# Fitting an antibody to a ferredoxin domain

How can one binding site satisfy greasy side chains, exposed backbone and charges of both signs? That is the problem posed by this (2Fe-2S) ferredoxin domain-containing protein from a Bacteroidales bacterium. All structures and outcomes here are computed predictions, not assay measurements.

Target: MIDSEIEITFCMGSSCFSRGNKKTLQAVQKYLGNMGLSAKISIVGSHCLDKCVHGPIIKINNIRYTQVDEFNVIGFIESFLETHLDK

Starting antibody Fv: VH: EVQLVESGGGLVKPGGSLRLSCAASGFTSNLELVNWVRQAPGKGLEWVGRIRDKDDGGPTDYAAPVKGRFTISRDDSKNTLYLQMNSLKSEDTAVYYCTTERYDFYEQELLSYWGQGTLVTVSS VL: QSVLTQPPSVSGAPGQRVTISCTGSSSNLGDGSDVYWYQQLPGTAPKLIIYGNDKRASGVPDRFSASKSGPSASLAITGLQAEDEADYYCQSYGDNPDNPLVFGTGTKVTVL

The two are predicted to dock like this:
Amino acid sequence: MIDSEIEITFCMGSSCFSRGNKKTLQAVQKYLGNMGLSAKISIVGSHCLDKCVHGPIIKINNIRYTQVDEFNVIGFIESFLETHLDK
Amino acid sequence: EVQLVESGGGLVKPGGSLRLSCAASGFTSNLELVNWVRQAPGKGLEWVGRIRDKDDGGPTDYAAPVKGRFTISRDDSKNTLYLQMNSLKSEDTAVYYCTTERYDFYEQELLSYWGQGTLVTVSS
Amino acid sequence: QSVLTQPPSVSGAPGQRVTISCTGSSSNLGDGSDVYWYQQLPGTAPKLIIYGNDKRASGVPDRFSASKSGPSASLAITGLQAEDEADYYCQSYGDNPDNPLVFGTGTKVTVL
Repeated sequence: MIDSEIEITFCMGSSCFSRGNKKTLQAVQKYLGNMGLSAKISIVGSHCLDKCVHGPIIKINNIRYTQVDEFNVIGFIESFLETHLDK
Repeated sequence: EVQLVESGGGLVKPGGSLRLSCAASGFTSNLELVNWVRQAPGKGLEWVGRIRDKDDGGPTDYAAPVKGRFTISRDDSKNTLYLQMNSLKSEDTAVYYCTTERYDFYEQELLSYWGQGTLVTVSS
Repeated sequence: QSVLTQPPSVSGAPGQRVTISCTGSSSNLGDGSDVYWYQQLPGTAPKLIIYGNDKRASGVPDRFSASKSGPSASLAITGLQAEDEADYYCQSYGDNPDNPLVFGTGTKVTVL
């Protein structure tokens, strides 16, 4: 069920972007647009003052995902949405 | 509605202790980085410390004048940050703010959130 | 602890232009770090007005503008109005974990 607010947070530090978060952001934006979810799922950035030591990182609500790229991010989102159907 | 609200300020004697709270409401996710900033009466803004949402519980950093005396913690189940102040000195007298920022990719803008502040007075 | 240097006060008549300087060092503004500007009205929390050196925050009128060159930054207010009377602080990030948010000394803007 997607009547609860869902938020995807990207680390905006240049280290995370050089590790592919920019491409991952573009993939997420395209996916949400194609699925008609852009108004229901927020995408926000957090200004990281330190290097991102765990590689490219996103959060969906409070669940952190590391080693995220444009190839695996949609799978994480779909798995998250599927898990939240029973809530 | 998104907001931060500080509480717990008051009058305390030198050497005493006080715990400030920063209640966050309207945020969907835990805050990645929260700073505490203080302002002595009639003076400028001074950074006090910060806490991150990294590896559960998050690392903290502190300004030299407060290191060893102040401790920042968080309780994510209550969406609340804490500033524990021990061994207070008269120079700690200030309004204390918690603050965070987030970039909104749809509005393409930086959103800066500050609480209203809570006054701590350290006086004999 | 590092601090960014601002003039203590500037003043202008309604409709005039005032500028506020903000000077850092090679270890903060001079290292390519962005400058941020805050307006603080009496008795209130600081409000972000400029980020990313020259970008206005939402709701900030275009008579506010800013620029940065090396270790120096400037905030300009044109068409000065009575409600602009406030304290203004610049802020940058530093590379010292004991002072990662470096604030300016503050400037009081007085409208004559």

Numbering runs sequentially along each chain. Antibody residues are marked VH or VL, and unmarked residues belong to the target.

## Round 1: VH S29G + R52K

Q: VH Ser29 hydrogen-bonds to Glu7 and the Asn61 backbone, while VH Arg52 pairs with Asp50. What happens with glycine and lysine?

A: The modelled interface deteriorates, and no reliable pose emerges. Glycine lacks serine's hydroxyl and lysine has less reach than arginine, so either could be responsible.

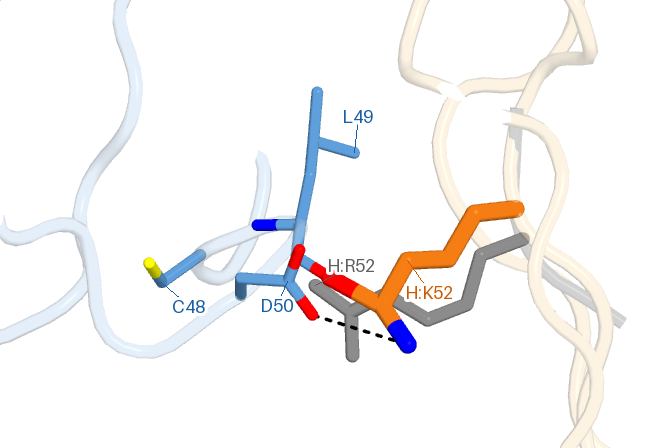
VH R52K near Cys48, Leu49 and Asp50, with the old side chain gray, the new one orange and target residues blue. Here and below, any dashes link polar atoms that lie close in one sampled model; the text follows the consensus of the predictions, so the two can differ.

## Round 2: VH D55E + Y103D

Q: VH Asp55 grazes Arg64, and VH Tyr103 lies against Gly45, bonding backbone to backbone. How do these acidic replacements fare?

A: The modelled interface deteriorates. With no trustworthy pose, we can only suspect that a carboxylate poorly replaces the ring.

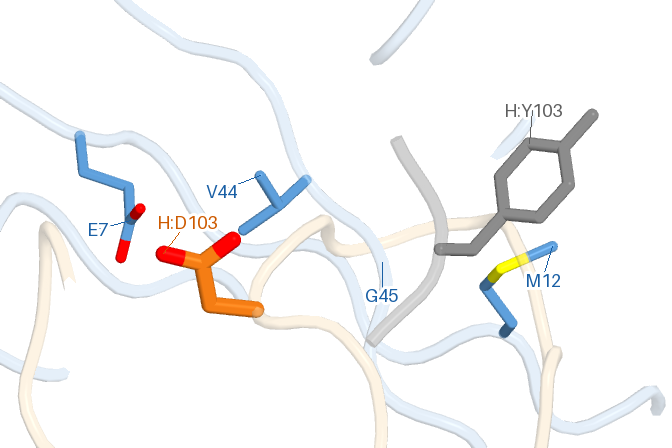
VH Y103D laid onto the earlier pose, near Glu7, Met12, Val44 and Gly45.

## Round 3: VH D55Y + D56Y + VL P100A

Q: VH Asp55 only brushes Arg64, while VH Asp56 and VL Pro100 make no lasting contact. What do two tyrosines and an alanine do?

A: The modelled interface improves, giving a new running best. VH Tyr55 rests against Ile57, Arg64 and Thr66, and VH Tyr56 against Cys48, Lys51 and Cys52. VL Ala100 stays clear. The rings plausibly cover surface that the short aspartates leave exposed.

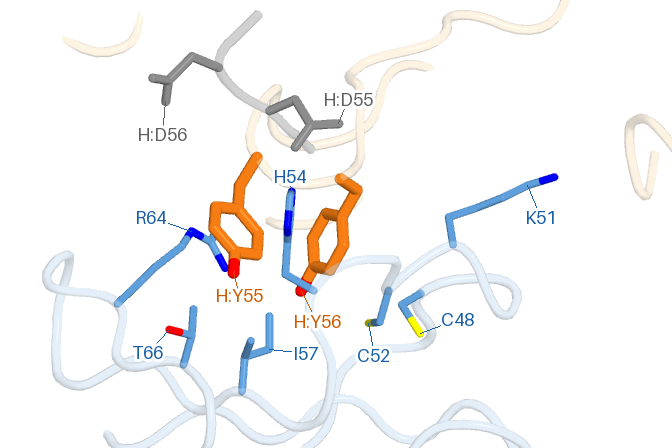
VH D55Y + D56Y near Cys48, Ile57 and Arg64, with the old binder laid onto the new pose.

## Round 4: VH Y55G + Y56S

Q: These tyrosines cover the patches around Ile57 and Cys48. Can small residues take their place?

A: No, the modelled interface deteriorates. Both replacements hydrogen-bond to Arg64, the glycine through its backbone, but this apparently cannot repay the lost packing.

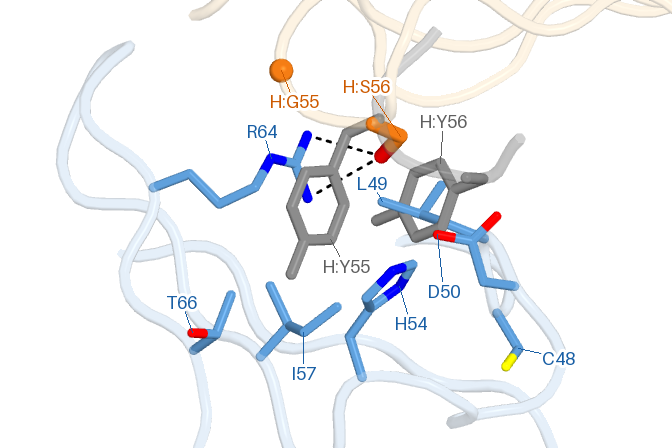
VH Y55G + Y56S near Cys48, Ile57, Arg64 and Thr66.

## Round 5: VH T28D + D104Y

Q: VH Thr28 touches Glu7 and hydrogen-bonds to Glu5, while VH Asp104 skims Ile43. What follows from moving these positions to aspartate and tyrosine?

A: The modelled interface deteriorates sharply, leaving no dependable pose. An acid beside glutamates suggests repulsion, though this round cannot separate the substitutions.

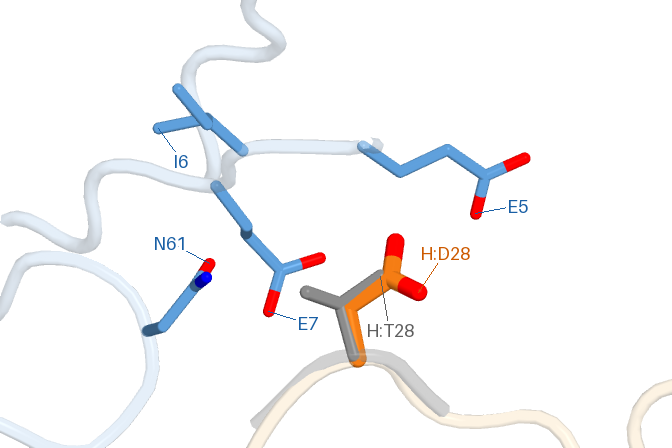
VH T28D near Glu5, Ile6, Glu7 and Asn61.

## Round 6: VH Y106Q + VL G32D

Q: VH Tyr106 now leans on Ser38, and VL Gly32 has no steady partner. What do glutamine and aspartate bring?

A: The modelled interface improves, and both are carried forward. VH Gln106 hydrogen-bonds to the backbone of Ser38, Ile41 and Ile43, while VL Asp32 makes no stable contact. A flexible amide, both donor and acceptor, probably suits this exposed backbone.

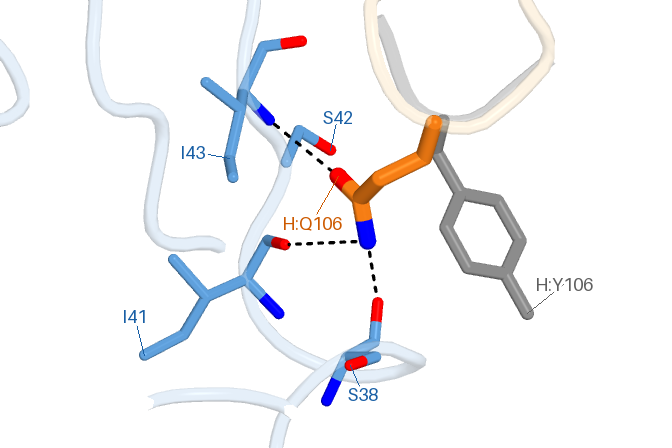
VH Y106Q near Ser38, Ile41, Ser42 and Ile43.

## Round 7: VH Y55D + VL A100P

Q: VH Tyr55 sits against Ile57 and Arg64, and VL Ala100 is out of contact. What if both revert?

A: The modelled interface deteriorates. Neither restored residue engages the target, and VH Tyr56 loses Cys48 and Asp50. The missing ring seems the likelier cause, although proline could alter its own loop.

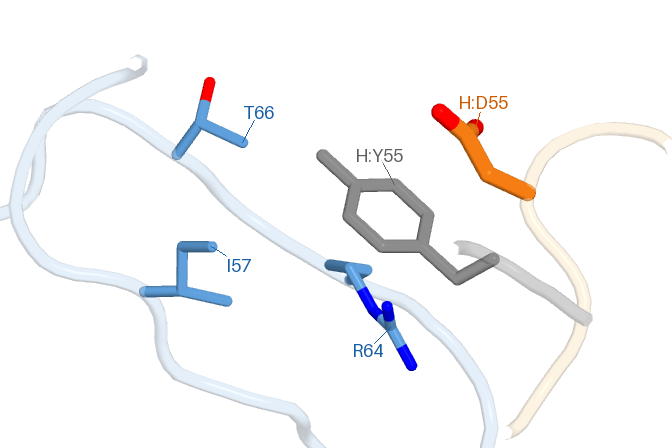
VH Y55D near Ile57, Arg64 and Thr66.

## Round 8: VH G58A + D104Y

Q: VH Gly58 has no regular contact, and VH Asp104 just reaches Ile43 and Val44. How does the tyrosine fare alongside alanine?

A: The modelled interface improves, making this the running best. VH Tyr104 settles against Ile2 and Val44, while VH Ala58 stays off the target. A ring plausibly suits these hydrophobic neighbours better than a charge. This also points to VH T28D as the trouble in round 5, though the backgrounds differ.

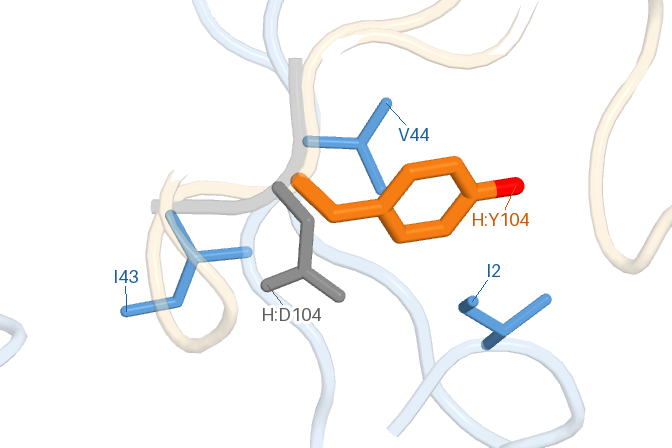
VH D104Y near Ile2, Ile43 and Val44.

## Round 9: VH S29D + Y55F

Q: VH Ser29 hydrogen-bonds to Glu7, and VH Tyr55 covers Ile57 and Arg64. What happens when both give up their hydroxyls?

A: The modelled interface deteriorates. VH Asp29 gains a salt bridge with Lys59 but sits close to Glu7, where repulsion may offset it. VH Phe55 keeps Arg64 and trades Ile57 for His54.

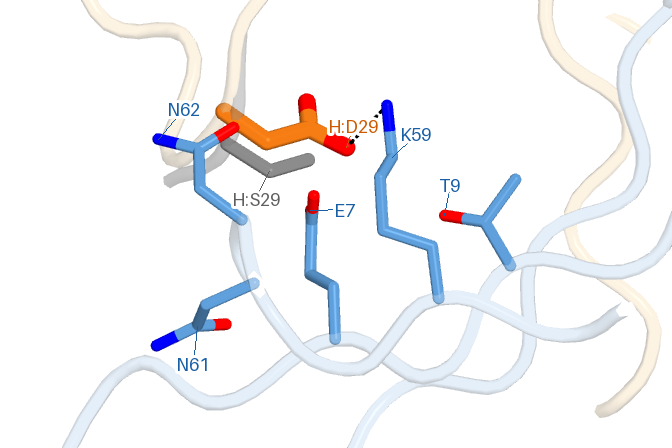
VH S29D near Glu7, Lys59 and Asn61.

## Round 10: VH Y55R + Y113R

Q: VH Tyr55 contacts Ile57 and Arg64, while VH Tyr113 grazes Ile2. How are two arginines received?

A: The modelled interface deteriorates markedly. VH Arg55 lies against Arg64, which loses its salt bridges to VH Glu32 and VH Asp53. VH Arg113 merely brushes Met1. Crowded positive charge may be the cause.

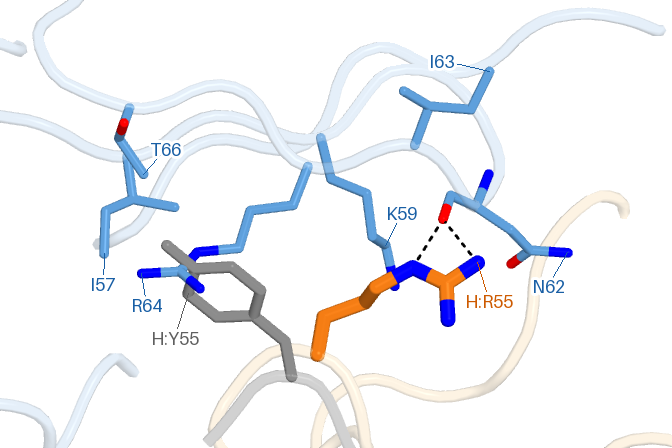
VH Y55R near Ile57, Lys59 and Arg64.

## Round 11: VH Y104V + L111F

Q: VH Tyr104 and VH Leu111 both touch Ile2, and the tyrosine also meets Val44. Will other hydrophobic shapes serve?

A: They do not: the modelled interface deteriorates. VH Val104 only skims Ile43 and Val44, and VH Phe111 finds no steady partner. Reach and shape seem to matter beyond greasiness.

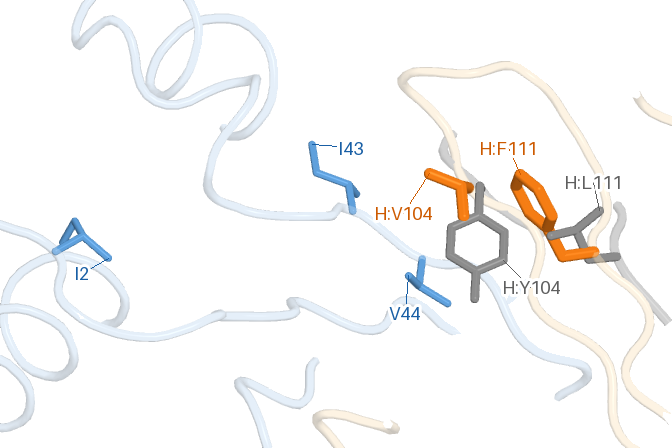
VH Y104V + L111F near Ile2, Ile43 and Val44.

## Round 12: VH R52K + Y55T + Y103N

Q: VH Arg52 contacts Cys48 and Leu49, VH Tyr55 meets Ile57 and Arg64, and VH Tyr103 touches Met12 and Gly45. What do smaller residues do?

A: The modelled interface deteriorates greatly. VH Lys52 pairs with Asp50, but VH Thr55 misses Ile57, and VH Asn103 keeps Gly45 while losing Met12. Arg64 also loses its salt bridges. The new polar contacts apparently fall short of these losses.

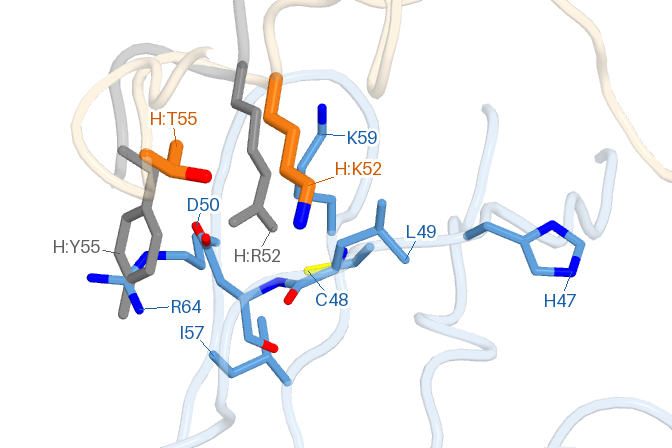
VH R52K + Y55T near Leu49, Asp50, Ile57 and Arg64.

## Round 13: VH E32D + R102K

Q: VH Glu32 bridges Lys59 and Arg64, while VH Arg102 pairs with Glu7 and touches Val44. Is keeping the charges enough?

A: Evidently not, as the modelled interface deteriorates. VH Asp32 holds Lys59 without reaching Arg64, and VH Lys102 holds Glu7 without Val44. The longer originals probably reach more partners.

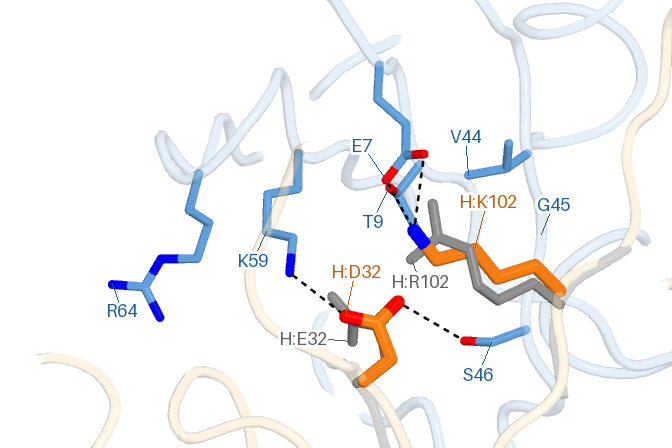
VH E32D + R102K near Glu7, Val44, Lys59 and Arg64.

## Round 14: VH T28I + S29A

Q: VH Thr28 hydrogen-bonds to the Ser4 backbone, and VH Ser29 to Glu7. What happens with nonpolar replacements?

A: The modelled interface deteriorates severely. Neither new residue stays in contact, and VH Asn30 loses its backbone bond to Asn62. The hydroxyls likely help anchor this loop.

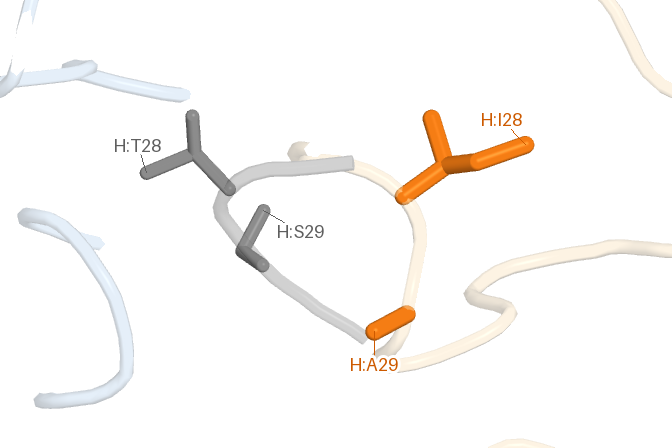
VH T28I + S29A, with the old binder laid onto the new pose and no target residue close enough to draw.

## Round 15: VH S29N + Y56L

Q: VH Ser29 contacts Glu7 and Asn61, while VH Tyr56 now only grazes Arg64. How do asparagine and leucine compare?

A: The modelled interface deteriorates steeply. VH Asn29 hydrogen-bonds to Glu7, Thr9, Asn61 and Asn62, and VH Leu56 brushes Cys48. Elsewhere, VH Glu32 loses Arg64 and VH Arg52 loses Leu49. The contacts do not clearly explain so large a drop.

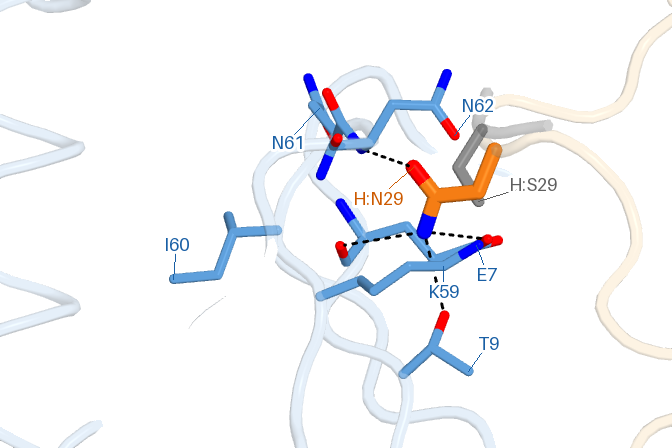
VH S29N near Glu7, Thr9, Asn61 and Asn62.

## Round 16: VH Y55D + Q106Y + E107Q

Q: VH Tyr55 meets Ile57 and Arg64, VH Gln106 bonds to the backbone around Ile41, and VH Glu107 to that of Met1. What follows from changing all three?

A: The modelled interface deteriorates substantially. VH Asp55 touches only Arg64, VH Tyr106 only Ser38, and VH Gln107 shifts to Ile2. Losing backbone bonds along with the Ile57 contact probably explains much of this.

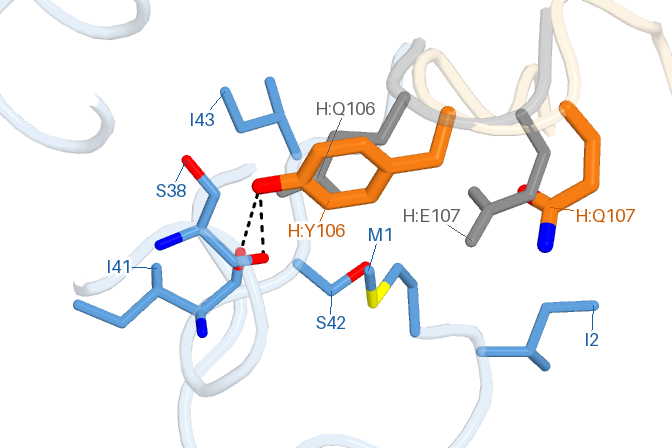
VH Q106Y + E107Q near Met1, Ile2, Ser38 and Ile43.

## What the target wants

The best design comes from round 8 and carries VH D55Y + D56Y + G58A + D104Y + Y106Q with VL G32D + P100A. Its modelled interface improves greatly on the start, though the prediction is only moderately confident.

Final design: VH: EVQLVESGGGLVKPGGSLRLSCAASGFTSNLELVNWVRQAPGKGLEWVGRIRDKYYGAPTDYAAPVKGRFTISRDDSKNTLYLQMNSLKSEDTAVYYCTTERYYFQEQELLSYWGQGTLVTVSS VL: QSVLTQPPSVSGAPGQRVTISCTGSSSNLGDDSDVYWYQQLPGTAPKLIIYGNDKRASGVPDRFSASKSGPSASLAITGLQAEDEADYYCQSYGDNPDNALVFGTGTKVTVL

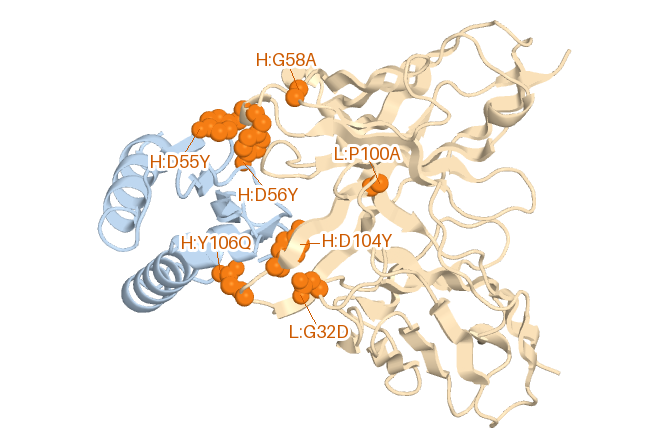
The final complex, with the target pale blue, the binder pale orange and side chains that differ from the start as orange spheres.

The predictions favor an interface carried by VH, with rings over hydrophobic patches: VH Tyr55 at Ile57 and Arg64, VH Tyr103 at Met12, and VH Tyr104 at Ile2 and Val44. VH Phe105, never varied, covers Met12, Leu25 and Ile43. VH Tyr56 is favored too, though its contacts shift.

At polar sites, they favor small hydroxyl residues at VH 28 and 29, glutamine at VH 106 for exposed backbone, and long charged side chains at VH 32 and 102.

They disfavor acids beside Glu5 and Glu7, extra positive charge beside Arg64, and trading rings for small residues. Because substitutions always come in groups here, each single-position preference remains an inference.